Side-chain changes in a minibinder against FAM136A

A helical surface that mixes nonpolar side chains with amides and charges poses a chemical problem: a binder must cover the former without leaving the latter short of water or hydrogen-bond partners. Here the target is FAM136A from Fistulifera solaris, and the binder has 66 residues.

Target: MSNPEVQAKAQALMAKLEGQERIVIDEIQRLHVRKQAREAYACCVACFDKAGTAGPSETLGRCVQNCQMPYQQASNILQQEVSNYKNRLGRSMQDCQDKVRDMLNPGDENDARKMRKVEDTWLSCTAKSVDEHIALLKPLKDRIAKQLAGK

Starting binder: MTKEEFKEYFEEEKEKTKSLKILPILMPFIFFNLKSQFGDEGDEIMEEFMEKHPDFKKEYLKKLKK

Modelled complex:
């Protein structure tokens, strides 16, 4: 892929996707995870207040662990959902790769018209995949919000 | 995609293609997918593959010069 126009268009598609992912992931963290973190820290403070300097270290450790469990669960839900979303994107991009490979035969590398068609096909497939995965960010956010609310 | 999952994917692409003339054409597209999912780690995986397959590396670099 030595065509600068194709390279620039591919980079723009990736930046578009990454930008939207960042915005949505940050929103989920601010609206649904940050609250769990704050509650976990307040719970931990109460554990230390109860233990003082006389409370057994093992009892304090268990108290702190229990406080952090809902925050850990929220973080795990976010991580799992993002992983599933990324895996789906990966499979979609692999399908684009398969499409381009199926177009190619030995000797085509010397056919400038064919190679342009291959590049255009890959760009079109990639652009469609990017747009579909941007559209999936709202359902992703809604599903995470429901999972964190439903406990 | 984990590093192990990419190794499987890449070996599958090599198997499916079976041609040193065609595989170098596909590699920029494969590397784009790698970079999109793994960032800088994708570059490391690409370098490891090139070191493991010197005959492919030779053909790929030849295509880049054109």
């Amino acid at each position: 892929m030595s065509n600068p126009e194709v390279q620039a268009k591919a980079q723009a598609l990736m930046a578009k996707l990454e930008g939207q992912e960042r915005i949505v992931i940050d929103e989920i963290q601010r609206l649904h995870v940050r609250k769990q973190a704050r509650e976990a820290y307040a719970c931990c403070v109460a554990c230390f207040d109860k233990a003082g300097t006389a409370g057994p270290s093992e009892t304090l450790g268990r108290c702190v662990q229990n406080c952090q469990m809902p925050y850990q669960q929220a973080s795990n839900i976010l991580q799992q959902e993002v992983s599933n979303y990324k895996n789906r994107l990966g499979r979609s991009m692999q399908d684009c790769q398969d499409k381009v490979r199926d177009m190619l035969n030995p000797g085509d590398e010397n056919d400038a018209r064919k190679m342009r068609k291959v590049e255009d096909t890959w760009l079109s497939c990639t652009a469609k995949s990017v747009d579909e995965h941007i559209a999936l960010l709202k359902p992703l956010k809604d599903r995470i919000a429901k999972q964190l609310a439903g406990k | 995609m984990t590093k192990e999952e990419f190794k499987e994917y890449f070996e599958e692409e090599k198997e499916k293609t079976k041609s040193l003339k065609i595989l170098p054409i596909l590699m920029p597209f494969i590397f784009f997918n790698l970079k999109s999912q793994f960032g800088d780690e994708g570059d490391e995986i690409m370098e490891e593959f090139m070191e493991k397959h010197p005959d492919f590396k030779k053909e790929y670099l030849k295509k880049l010069k054109k």

All structures and effects on binding are computational judgments from modelled interfaces, not measurements. Each mutant is made from, and compared with, the best design so far, called the baseline. Changed positions are always the binder's.

(1) The first change is S to V at position 36, in helix 2. The starting binder has no reliable placement, so no contacts can be assigned to S36. The change is predicted to be beneficial and sets the baseline. V36 rests against target M14 and L89, and its backbone hydrogen-bonds to target K86. A nonpolar side chain probably suits this patch better than a hydroxyl.

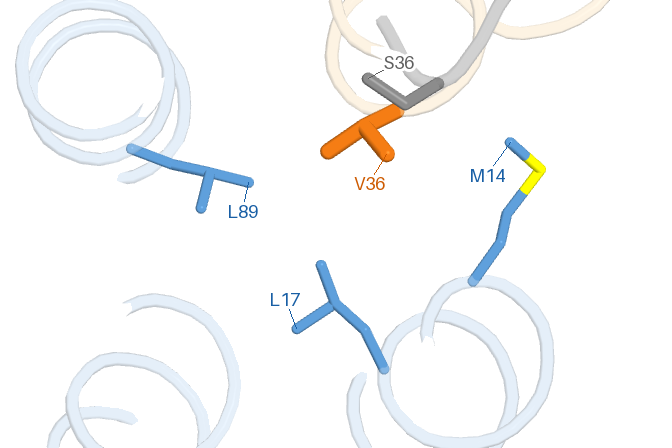
S to V at position 36 near target M14, L17 and L89, with the old side chain gray, the new one orange and target residues blue. Throughout, dashed lines are the polar contacts of just the one model drawn; only those that persist from model to model count as bonds in the text.

(2) Helix 2 takes F to L at position 29 and F to W at position 32. F29 lies against target V100, V118 and W122, and F32 against target A10, M14, M93, W122 and T126. The pair is predicted to be damaging and is dropped. L29 loses target V118, while W32 keeps most partners and hydrogen-bonds to the backbone of target A10. Either altered shape could fit less well.

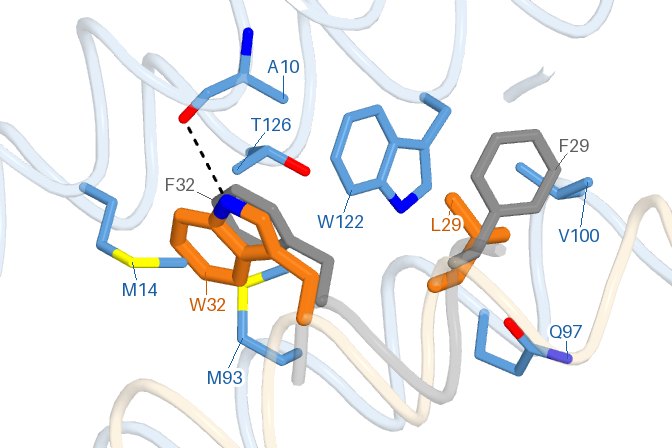
Changes to L29 and W32 near target M14, M93, V100 and W122.

(3) This mutant combines F to H at position 29, F to I at position 32 and K to F at position 63. Both phenylalanines meet target W122, while K63, in helix 4, grazes target E109. The set is predicted to be strongly deleterious and is discarded. No reliable placement remains. Losing both phenyl rings is a plausible but unisolated cause.

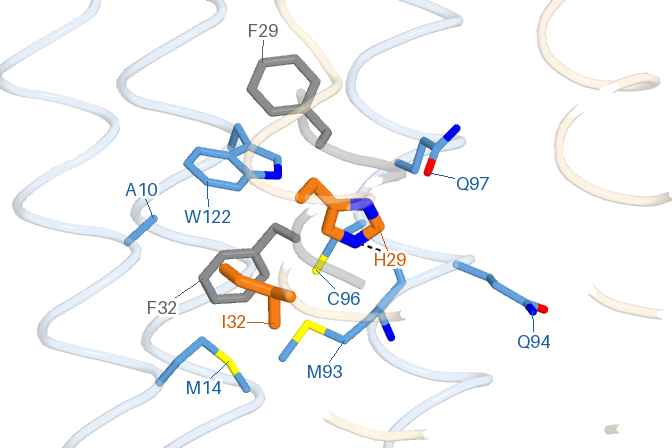
Changes to H29 and I32 near target M14, M93, Q97 and W122.

(4) F to I at position 32 accompanies V to M at position 36. F32 spans the patch around target M14 and W122, and V36 touches target M14 and L89. With the pair predicted to be deleterious, the baseline stands. I32 retains only target A10 and W122, while M36 reaches target L13, M14 and T126. Isoleucine may cover too little of the ring's footprint.

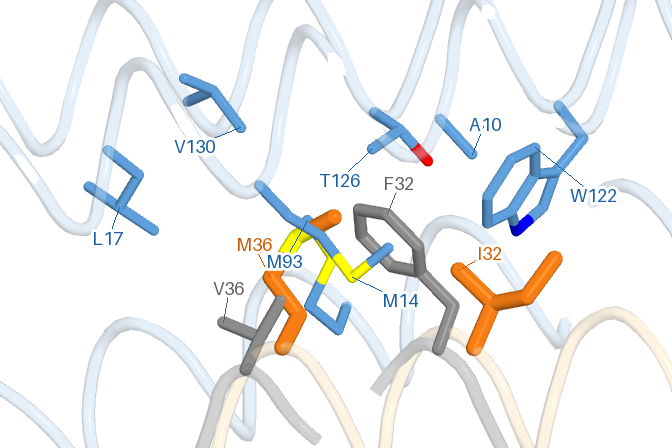
Changes to I32 and M36 near target A10, M14, W122 and T126.

(5) The changes are P to A at position 28, V to M at position 36 and M to L at position 50, in helix 3. Only V36 has steady partners, including target M14 and L89. This combination is predicted to be highly advantageous and becomes the baseline. M36 lies against target L17 and T126, A28 brushes target M1, and L50 makes no lasting contact. Methionine's reach or a proline-free helix 2 could help, though neither is isolated. The result also casts suspicion on I32 in mutant 4.

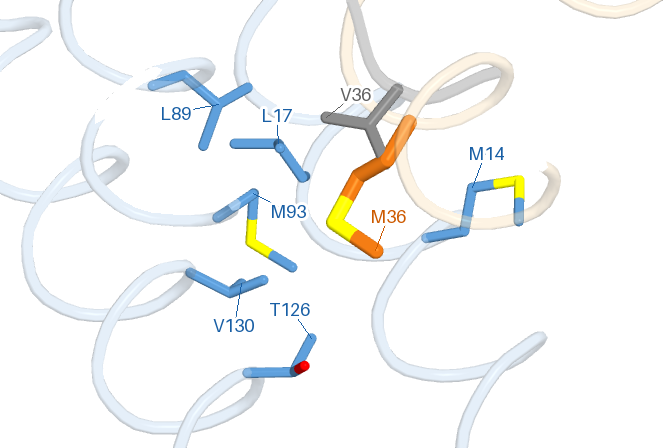
V to M at position 36 near target M14, L17 and T126.

(6) Helix 2 receives I to S at position 30 and M to F at position 36. I30 leans on target Q97, and M36 on target L17 and T126. The mutant is rejected, as it is predicted to be severely damaging. S30 hydrogen-bonds to target Q97 and F36 touches a wider nonpolar patch, but the binder shifts. The rigid ring may displace the helix, or serine may pack poorly.

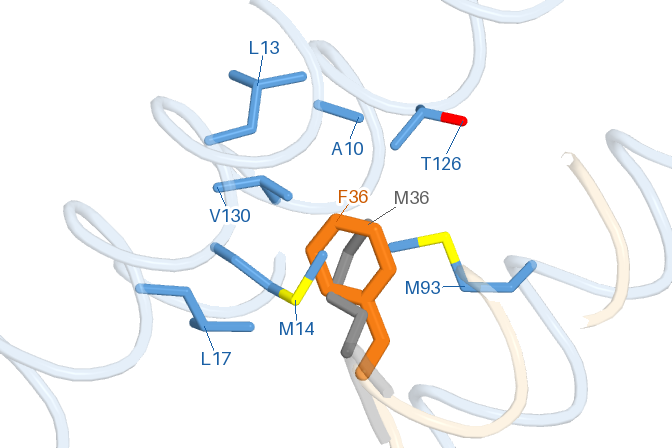
M to F at position 36 near target M14, L17, M93 and V130.

(7) I to A at position 25 alters a helix 2 residue that contacts target E109 and M115. This change is predicted to be strongly deleterious and is not kept. A25 hardly reaches target M115, and binder I22 loses target N105. A methyl group seems too short to bridge the gap.

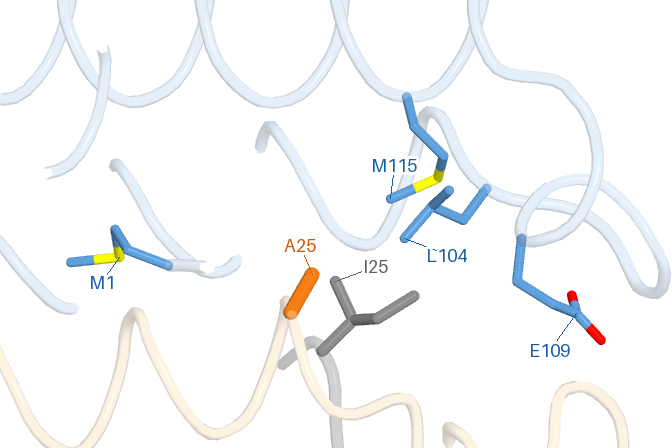
I to A at position 25 near target L104, E109 and M115.

(8) E to R at position 13, in helix 1, replaces a residue that forms a salt bridge with target R101. The reversal is predicted to be very damaging, leaving the baseline in place. R13 pairs with target D98 but sits close to target R101, where repulsion probably outweighs the new bridge.

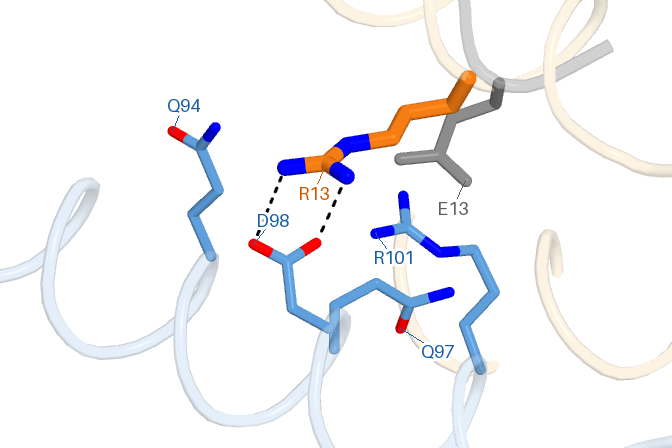
E to R at position 13 near target D98 and R101.

(9) Y to F at position 9, in helix 1, joins I to A at position 25 and F to L at position 29. Y9 hydrogen-bonds to target Q94, I25 meets target E109 and M115, and F29 lies among target M1, V100, V118, E119 and W122. Together they are predicted to be highly deleterious and are dropped. F9 lacks the hydrogen bond, A25 scarcely makes contact, and L29 keeps only target V100 and W122. Given mutant 7, A25 alone could explain the loss.

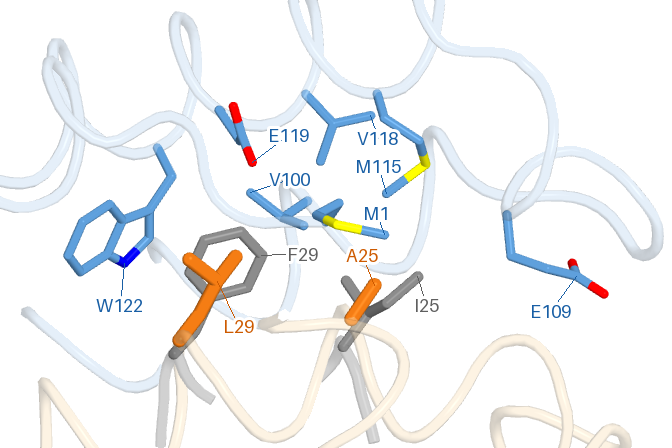
Changes to A25 and L29 near target V100, M115, V118 and W122.

(10) K to L at position 65 affects a helix 4 residue with no stable target partner. It is predicted to be strongly damaging and is discarded. L65 has no partner either. Binder I25 loses target E109 and binder M36 loses target L17, but the contacts do not explain why.

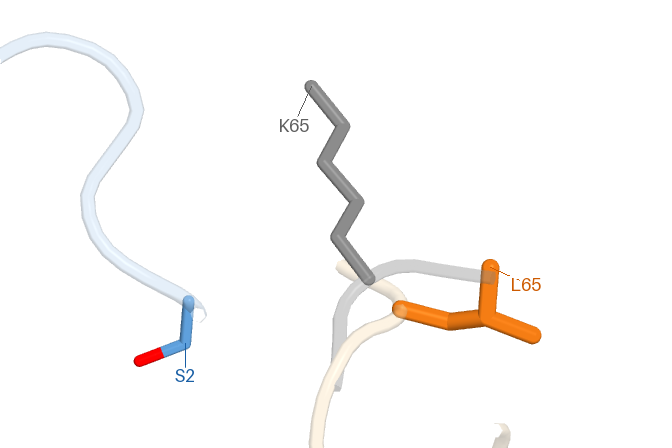
K to L at position 65 near target S2.

(11) F to Q at position 29 replaces the ring lying among target V100, V118 and W122. The baseline is retained because glutamine is predicted to be deleterious. Q29 hydrogen-bonds to target Q97 and still touches target W122, but leaves both valines. The polar bond apparently cannot repay the lost nonpolar packing.

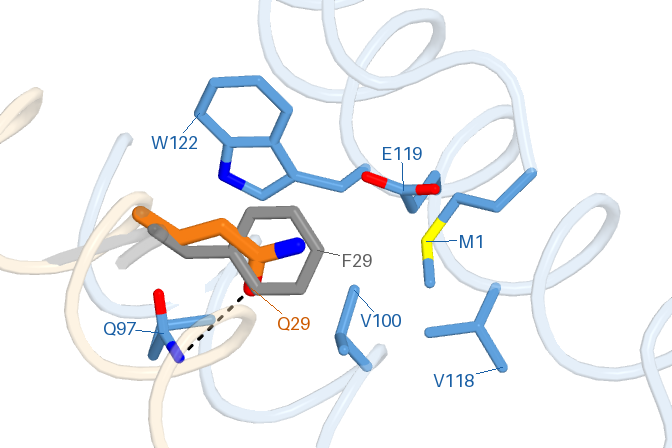
F to Q at position 29 near target Q97, V100, V118 and W122.

(12) Y to I at position 9 is paired with K to Y at position 63. Y9 hydrogen-bonds to target Q94, and K63 skims target E109. The pair is predicted to be advantageous and forms the new baseline. I9 has no steady partner, while Y63 lies against target M1 and hydrogen-bonds to its backbone. Binder E13 also gains a hydrogen bond to target Q97. Either gain could contribute, so credit remains undivided.

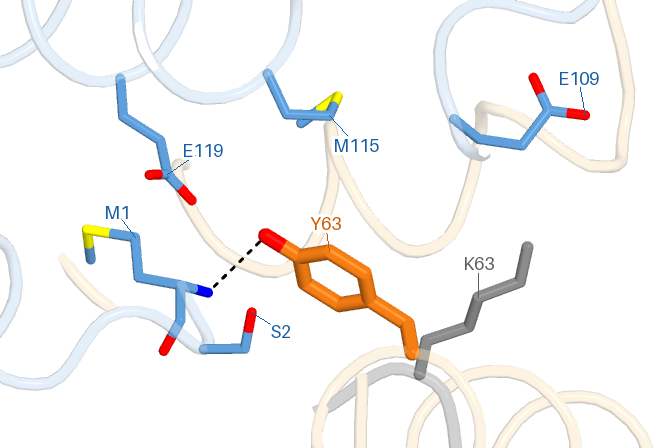
K to Y at position 63 near target M1, S2 and E109.

(13) This mutant carries K to E at position 16, F to N at position 29 and K to F at position 66. K16, in helix 1, rests on target R101 despite their like charges, and F29 occupies the patch at target W122. The terminal K66 hydrogen-bonds to target S2 and N110. The set is predicted to be severely deleterious and is rejected. The binder shifts, E16 and F66 make only glancing contact, and N29 hydrogen-bonds to target M93, Q97 and W122. As in mutant 11, an amide may be a poor substitute for the ring.

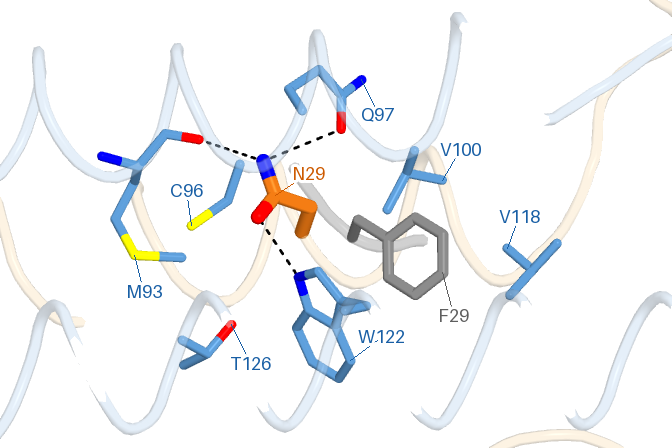
F to N at position 29 near target M93, Q97, V100 and W122.

(14) Helix 1 takes E to D at position 13 and K to W at position 16. Both original residues touch target R101, and E13 also bonds to target Q97. These changes are predicted to be highly damaging and are not kept. Neither new residue holds a contact, and binder K18 loses its hydrogen bonds to target D102, L104 and N105. Aspartate may be too short, or tryptophan too bulky.

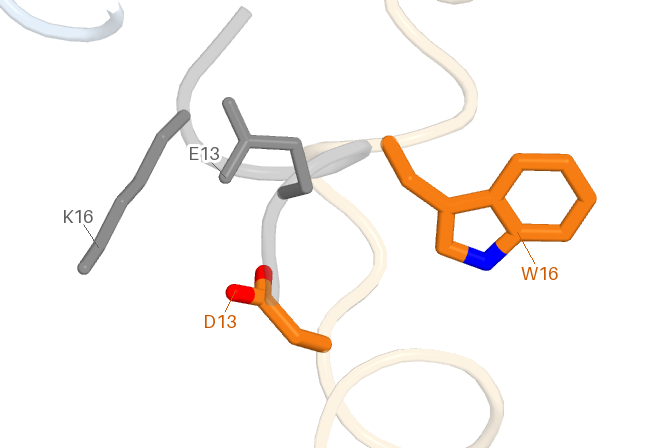
Changes to D13 and W16, with the old binder overlaid on the new pose and no target residue near enough to draw.

(15) E to T at position 13 replaces the partner of target Q97 and R101. Threonine is predicted to be deleterious, so the baseline holds. T13 engages neither residue, probably because it lacks both length and negative charge.

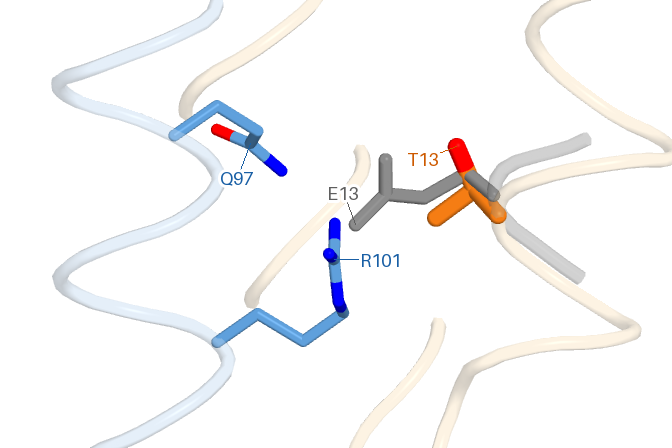
E to T at position 13 near target Q97 and R101.

(16) I to A at position 30 shortens the side chain resting on target Q97. This is predicted to be damaging and is dropped. A30 only brushes the glutamine, suggesting that nonpolar bulk helps even against a polar residue, consistent with mutant 6.

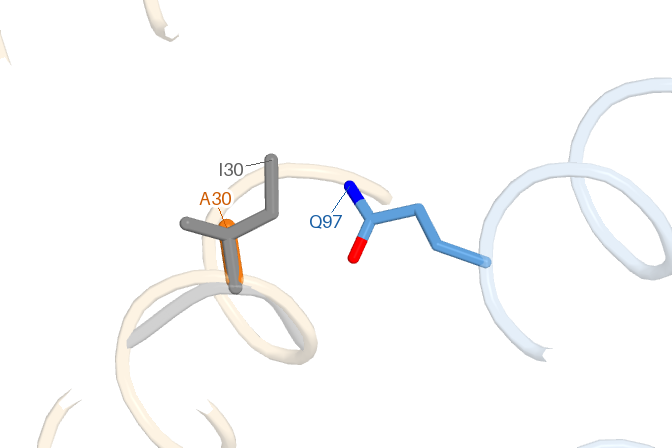
I to A at position 30 near target Q97.

(17) E to M at position 13 comes with Q to L at position 37, in helix 2. E13 bonds to target Q97 and R101, and Q37 to the backbone of target K86. The pair is predicted to be strongly deleterious and is discarded. M13 lies along target Q97 and R101, and L37 against target L89 and G90. Packing probably fails to replace the polar bonds, though the two shares cannot be separated.

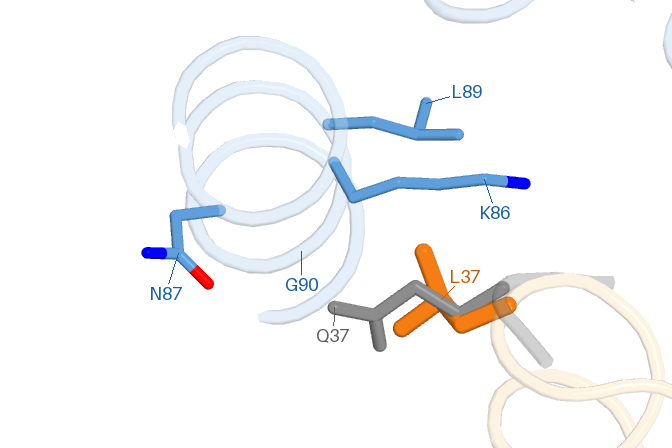
Q to L at position 37 near target K86, L89 and G90.

The best design is mutant 12, with I9, A28, M36, L50 and Y63. Its interface is modelled with confidence, and it is predicted to be far better than the start.

Final binder: MTKEEFKEIFEEEKEKTKSLKILPILMAFIFFNLKMQFGDEGDEIMEEFLEKHPDFKKEYLKYLKK

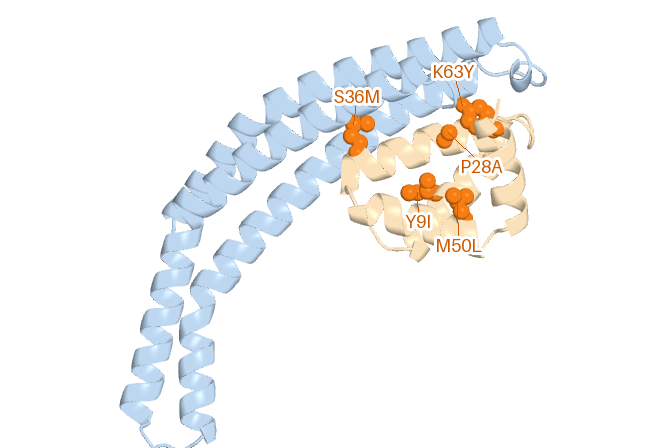
The final complex, with the target pale blue, the binder pale orange and side chains differing from the start as orange spheres.

For this target, the predictions favor a nonpolar face on binder helix 2: I25 against target M115, F29 against target V100, V118 and W122, I30 against target Q97, and F32 and M36 around target M14. Single changes support bulky nonpolar side chains at binder positions 25, 29 and 30, and a nonpolar one at 36. At the polar edge, they support a long acidic residue at binder position 13, facing target R101. Evidence for binder F32, Q37 at the target K86 backbone and Y63 at target M1 comes only from combined changes. The predictions argue against trimming the nonpolar face, trading its rings for hydrogen bonds, or removing or reversing the charge at position 13. They also caution against treating a residue without contacts, such as binder K65, as freely replaceable.